The target was a DUF2795 domain-containing protein from Intrasporangiaceae, possibly a single domain of it, with the sequence: MTAPTTSPAHHDGQSPPAWADDLATYLGPTAFPAAHDHLAATLIQRHAPSHLLWLLATAPRHREFQSLDELVAQIGRSTTVPPGALEPS

The starting design was a 94-residue minibinder with the sequence: SFLSDYDTLIINIRIDPKTGKKTAGPPMMVNTKKVRSLRPPIPFSDELLNSLDVDTPKGKEITVNLDGKPVTYVLDDADQWSPDGLFFKFTKKN

The site was largely helical. It combined the target's nonpolar Ala40, Ala41, Ile44, Leu53, Trp54, Leu56 and Ala57 with its polar or charged His36, Asp37, His38, Gln45, Ser50, His51 and Arg61, and the binder approached it mainly through side chains on its strands. All structures and outcomes described here were computed by prediction, and none was measured. Each design was made from, and compared with, the best one so far, termed the template.

The first design changed binder isoleucine 10 to leucine, and was predicted to bind better. Ile10, on the first strand, had rested against target Ile44, whereas Leu10 met target Leu53 and Trp54. The pose shifted, bringing binder Asn12 and Met28 against Trp54 too, although binder Thr32 lost its backbone hydrogen bond to target Gln45. Leucine branches farther from the backbone than isoleucine, which may have suited this hydrophobic patch. The design became the template.

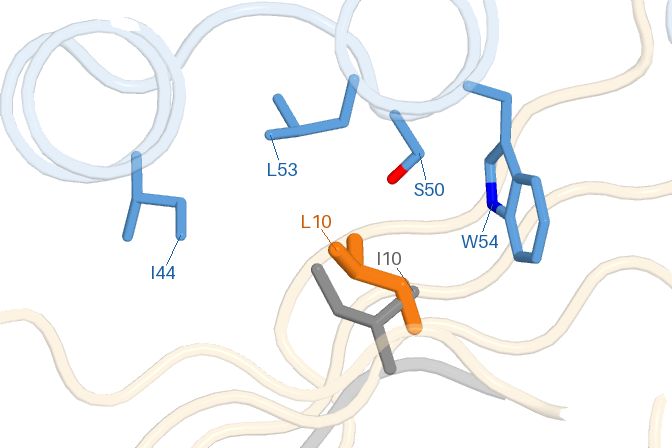
Binder isoleucine 10 to leucine, with the old side chain in gray, the new one in orange, and target Ile44, Ser50, Leu53 and Trp54 in blue. The close-ups each come from a single predicted structure, whose polar contacts are dashed; only those that persist from model to model count as bonds in the text.

With arginine 39 changed to valine in a loop, the binder was expected to bind far worse. Arg39 had lain against target Trp54, but Val39 only grazed target Arg61, and binder Leu10 also lost Trp54. Arginine can lay its long chain and flat charged group along an aromatic ring, a role for which valine was probably too short. The template was kept.

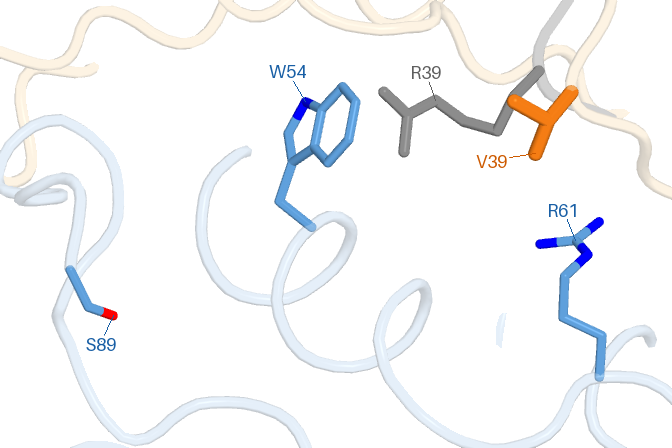
Binder arginine 39 to valine, near target Trp54 and Arg61.

The next design changed threonine 8 to tyrosine and tryptophan 81 to tyrosine; the computed verdict was detrimental. Binder position 8 still touched target Ile44, while position 81 moved from target His51 to Trp54. In the shifted pose, binder Leu10, Met28 and Arg39 all left Trp54, a loss that the new aromatic contact apparently did not repay. Neither change was carried forward.

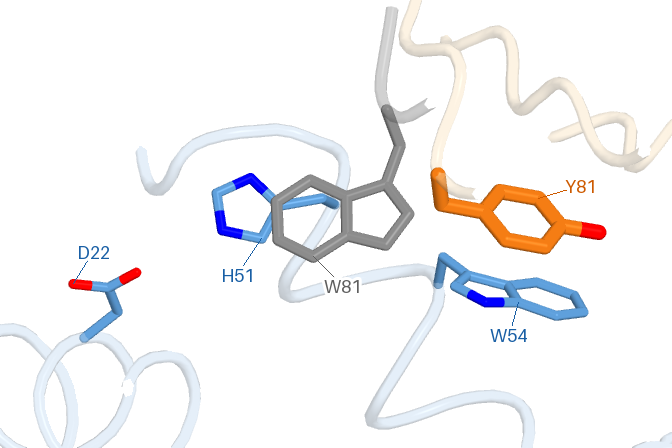
Binder tryptophan 81 to tyrosine, near target His51 and Trp54.

Changing isoleucine 11 to tyrosine, arginine 39 to leucine, aspartate 79 to serine and tryptophan 81 to threonine left predicted affinity far lower. In the template, binder Asp79 had hydrogen-bonded to target His51 and the Ser50 backbone, while binder Arg39 and Trp81 had met target Trp54 and His51, respectively. The altered binder could not be placed reliably, so its contacts offered no explanation, and it was set aside.

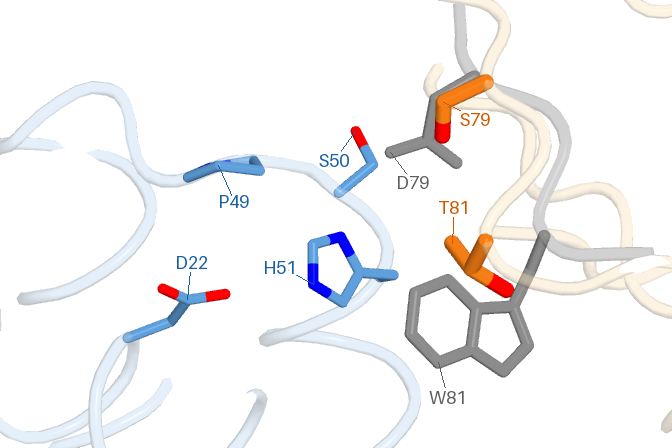
Binder tryptophan 81 to threonine and aspartate 79 to serine, near target Pro49, Ser50 and His51.

Following the changes of asparagine 12 to lysine, proline 26 to isoleucine, valine 35 to tyrosine and glycine 85 to isoleucine, the modelled complex was far more stable. On the binder's fourth strand, Val35 had touched target Asp37 and His38; Tyr35 spanned His38, Ala41 and Gln45, hydrogen-bonding to the last. Binder Met28 also gained target Leu53, and binder Val30 gained target Ala40 and Ala41. Contacts at the other changed positions were unaltered, making the larger tyrosine a plausible contributor, though it was not tested alone. All four changes entered the template.

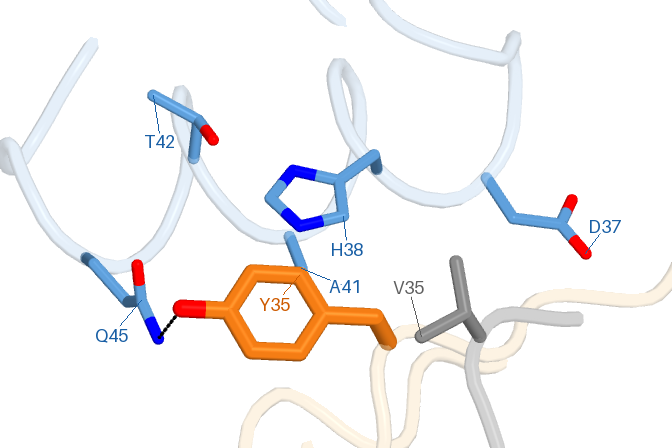
Binder valine 35 to tyrosine, near target His38, Ala41 and Gln45.

The binder was then changed from valine 30 to isoleucine, with no net effect on predicted binding. This third-strand residue kept target Ala40, Ala41 and Ile44 and now reached Leu53 as well. There seemed to be room for another methyl group but little reward for it, and Val30 stayed.

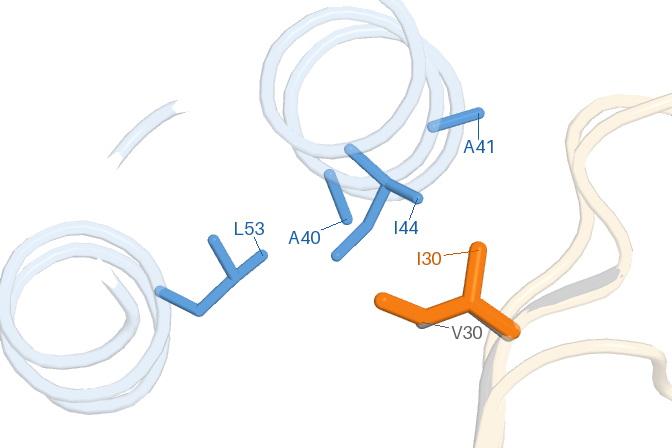
Binder valine 30 to isoleucine, near target Ala40, Ala41, Ile44 and Leu53.

When glutamine 80 was changed to asparagine, the binder was predicted to bind about equally well. Neither amide made a lasting contact with the target from this position on the sixth strand, so the shortening presumably mattered little. The template retained Gln80.

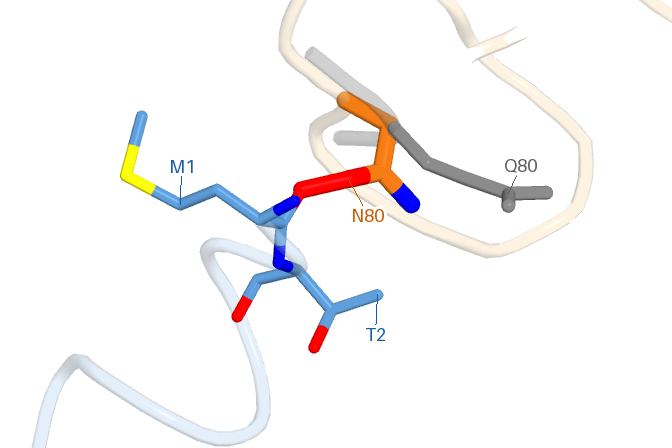
Binder glutamine 80 to asparagine, with target Met1 and Thr2.

With lysine 12 changed to asparagine, isoleucine 26 to glycine, tyrosine 35 to threonine and leucine 48 to aspartate, expected binding was far worse. Binder Thr35 reached only target His38, and binder Met28 lost target Leu53 and Trp54. Position 48 had no persistent target contact, but a charge replacing leucine in the binder's helix might have unsettled the fold, as might a flexible glycine in its loop. These causes could not be separated, and the design was dropped.

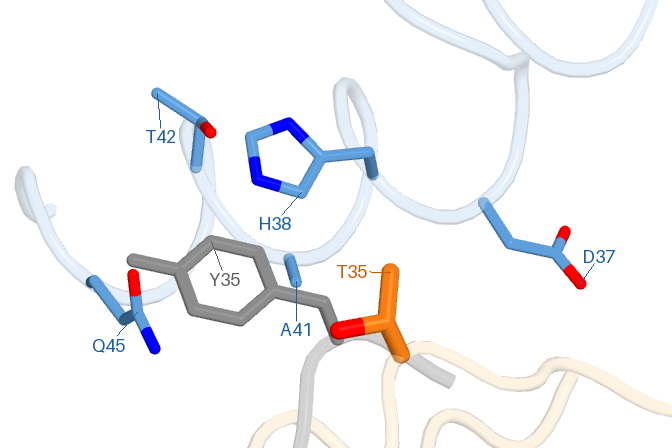
Binder tyrosine 35 to threonine, near target His38, Ala41 and Gln45.

A design changing methionine 28 to tryptophan and tryptophan 81 to threonine was computed to be beneficial. On the binder's third strand, Met28 had touched target Leu53 and Trp54; Trp28 kept both and extended to His36, Ala40, Leu56 and Ala57. Binder Thr81 still met target His51, while binder Tyr35 lost its hydrogen bond to target Gln45. The broad indole ring covering a mostly nonpolar surface was the likelier source of the gain, although neither change was isolated. Both passed into the template.

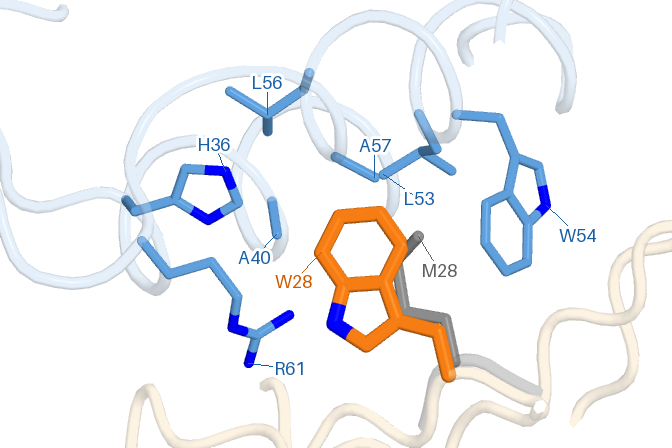
Binder methionine 28 to tryptophan, near target His36, Ala40, Leu53, Trp54, Leu56 and Ala57.

Changing threonine 32 to valine and phenylalanine 87 to leucine seemed to leave predicted affinity about where it was. Binder Val32 touched target Ile44 and Gln45, without the backbone hydrogen bond that Thr32 made to Gln45 in this template. Binder Leu87 preserved the contacts with target Ser50, His51 and Trp54, suggesting that a ring was dispensable there. The template was unchanged.

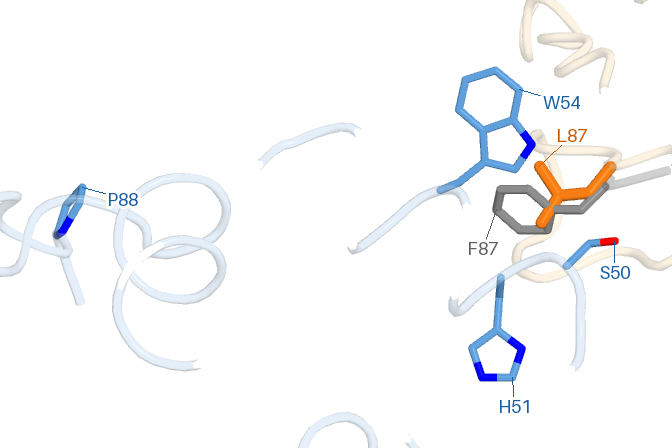
Binder phenylalanine 87 to leucine, near target Ser50, His51 and Trp54.

Following the change of serine 37 to lysine, the modelled complex was less stable. Binder Ser37, on the fourth strand, had hydrogen-bonded to target Asp37 and Arg61. The lysine formed a salt bridge with that aspartate and reached target His36 and Ala40, but binder Trp28 lost His36, Ala40 and Leu53. The longer side chain probably competed with the tryptophan for the same surface, and the serine was kept.

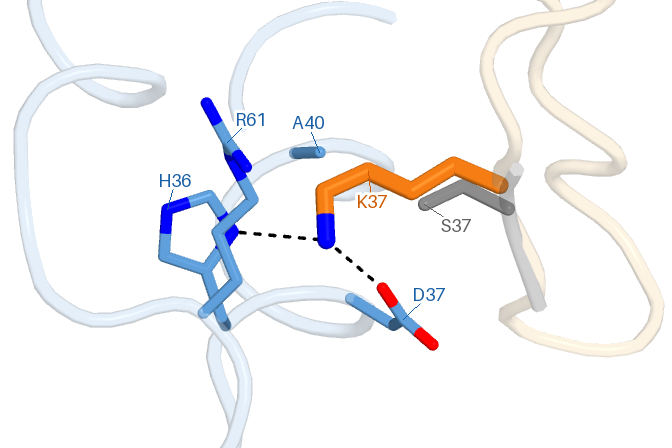
Binder serine 37 to lysine, near target His36, Asp37, Ala40 and Arg61.

The change of lysine 33 to asparagine had essentially no effect on computed binding. Neither residue engaged the target consistently from this binder loop, so the charge appeared unimportant to the interface. Lys33 remained in the template.

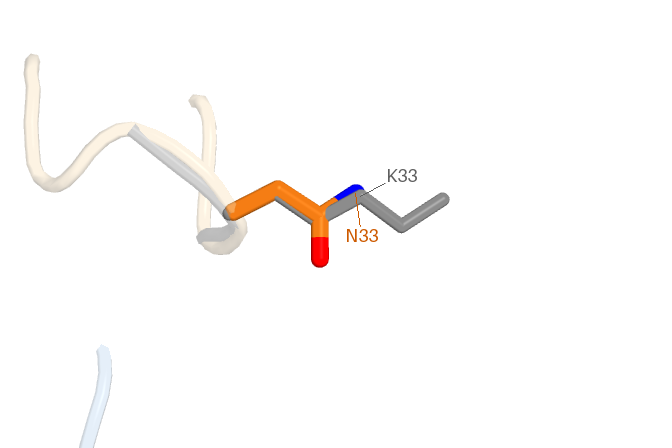
Binder lysine 33 to asparagine, with no target residue close enough to be drawn.

When tryptophan 28 was changed to aspartate and arginine 36 to methionine, the binder was predicted to bind worse. Binder Asp28 formed a salt bridge with target Arg61 but gave up the whole surface the indole had covered, while binder position 36 only skimmed target Asp37 in either form. An ion pair was probably a poor substitute for nonpolar burial, though the methionine could also have contributed. Neither change was adopted.

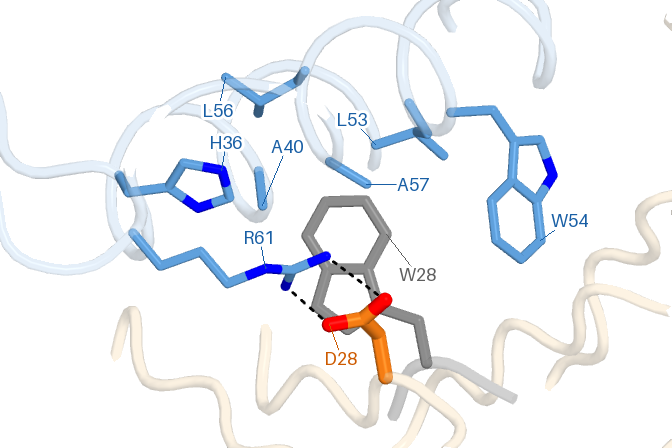
Binder tryptophan 28 to aspartate, near target Leu53, Trp54 and Arg61.

With lysine 12 changed to leucine and arginine 39 to isoleucine, the binder was expected to bind less well. Binder Leu12 still touched target Trp54, but Ile39 lay against target Arg61 instead of that ring. Binder Leu10 and Trp28 both lost Trp54 as well. The resemblance to the Val39 design suggested that a branched hydrophobic residue in this loop disturbed the packing around Trp54. The template stood.

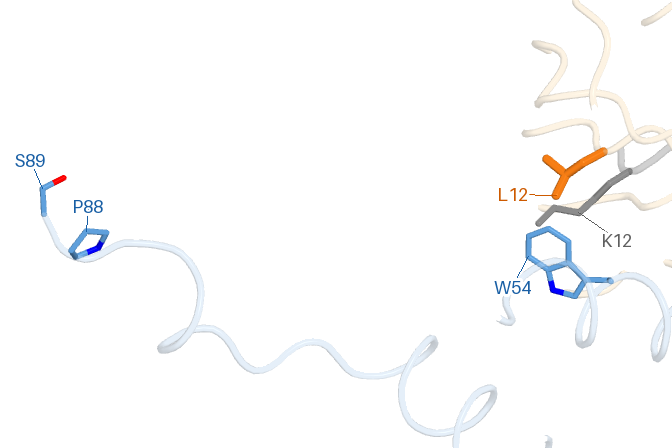
Binder lysine 12 to leucine, near target Trp54, Pro88 and Ser89.

For valine 30 to tyrosine, the computed verdict was detrimental. Binder Tyr30 kept target Ile44, added Ala40 and hydrogen-bonded to His36, but binder Trp28 lost target Ala40, Leu53 and Leu56. Isoleucine had been tolerated here beside Met28; the much larger ring probably crowded Trp28 on the same strand. Val30 was retained.

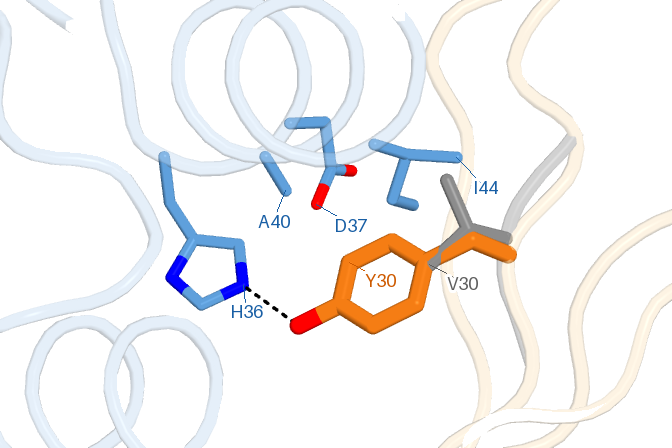
Binder valine 30 to tyrosine, near target His36, Ala40 and Ile44.

Changing leucine 10 to methionine, tyrosine 35 to asparagine, aspartate 79 to glutamate and phenylalanine 88 to tyrosine left predicted affinity much as it was. Binder Met10 held target Leu53 and Trp54 and added Ile44, and binder Glu79 preserved the hydrogen bonds to target Ser50 and His51. Binder Asn35 lost target Ala41, and Tyr88 made no lasting contact. Similar chemistry at positions 10 and 79 may have sustained the interface, but the design did not replace the template.

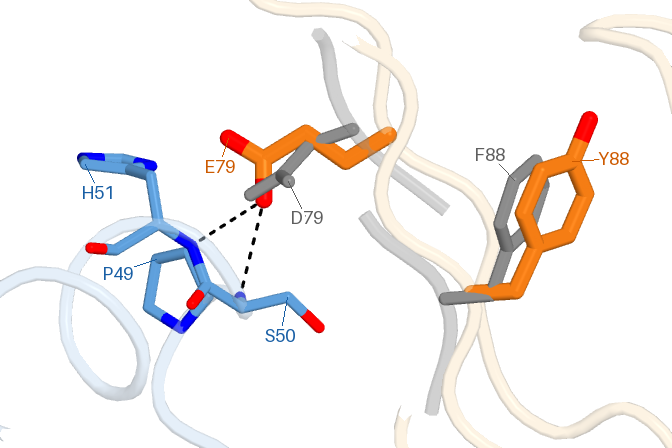
Binder aspartate 79 to glutamate and phenylalanine 88 to tyrosine, near target Pro49, Ser50 and His51.

Following the changes of arginine 36 to isoleucine, leucine 38 to methionine, arginine 39 to aspartate and phenylalanine 87 to tyrosine, the modelled complex was about equally stable. Binder Arg39 had touched target Trp54 while sitting near the like charge of target Arg61; Asp39 exchanged that contact for a salt bridge with Arg61, which may have compensated. Unlike in the Val39 and Ile39 designs, binder Leu10 also kept Trp54. The other changed positions behaved as before, and the template was kept.

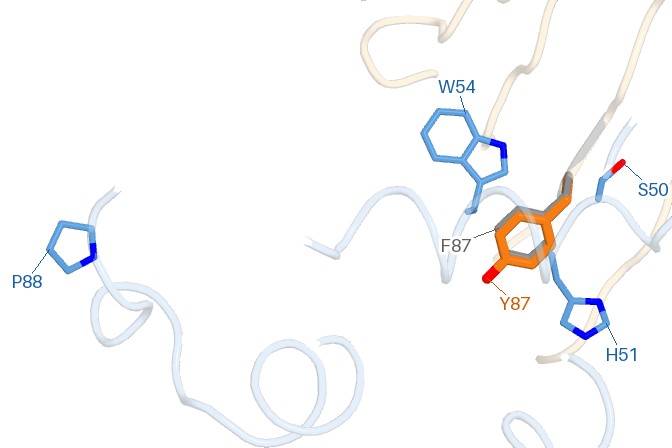
Binder phenylalanine 87 to tyrosine, near target Ser50, His51 and Trp54.

Another design changed lysine 12 to arginine, tyrosine 35 to asparagine, aspartate 79 to glutamate and phenylalanine 87 to leucine, with no net effect on predicted binding. Binder Arg12 and Leu87 stayed against target Trp54, binder Glu79 maintained its hydrogen bonds, and binder Asn35 touched only target His38. Tyr35 thus appeared replaceable in this setting. None of the changes was carried forward.

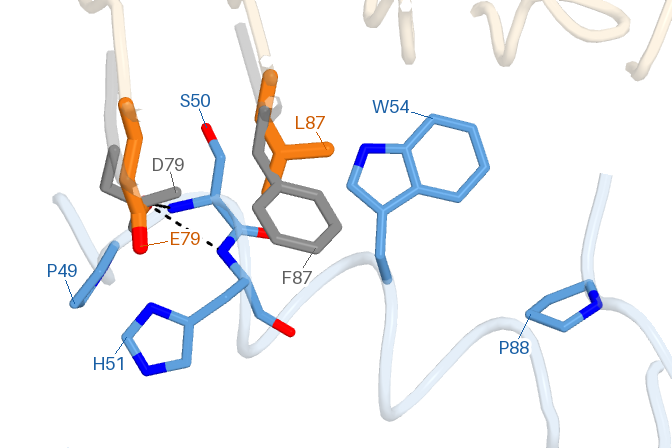
Binder aspartate 79 to glutamate and phenylalanine 87 to leucine, near target Ser50, His51 and Trp54.

The best design overall was the ninth, which was predicted to bind far better than the starting design. It had accumulated Leu10, Lys12, Ile26, Trp28, Tyr35, Thr81 and Ile85, giving the sequence: SFLSDYDTLLIKIRIDPKTGKKTAGIPWMVNTKKYRSLRPPIPFSDELLNSLDVDTPKGKEITVNLDGKPVTYVLDDADQTSPDILFFKFTKKN

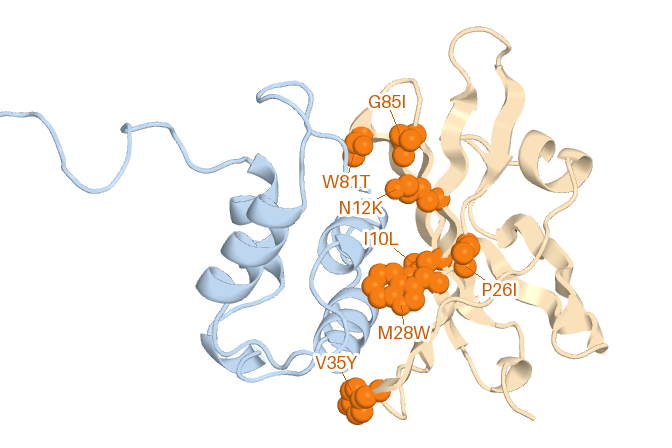
The final complex, with the target in pale blue, the binder in pale orange and the side chains that differ from the start as orange spheres.

Taken together, the predictions favored a binder that surrounded target Trp54 and covered the nonpolar surface beside it. This called for leucine, or possibly methionine, at binder position 10 and a broad tryptophan ring at 28, supported by lysine or arginine at 12 and phenylalanine, leucine or tyrosine at 87. Around that core, the favored binders had an acidic residue at 79 for target Ser50 and His51, a small hydrogen-bonding serine at 37 for target Asp37 and Arg61, and a compact aliphatic residue at 30 for target Ile44. Tyrosine at binder position 35 accompanied a large predicted gain, although asparagine was later tolerated.

At binder position 39, the predictions accepted arginine, or aspartate alongside other changes, and disfavored every design with a branched hydrophobic residue. They also disfavored designs that drew binder Leu10 away from target Trp54, or that placed bulky side chains at binder positions 30 or 37, where a new hydrogen bond or salt bridge did not appear to repay the packing lost by Trp28.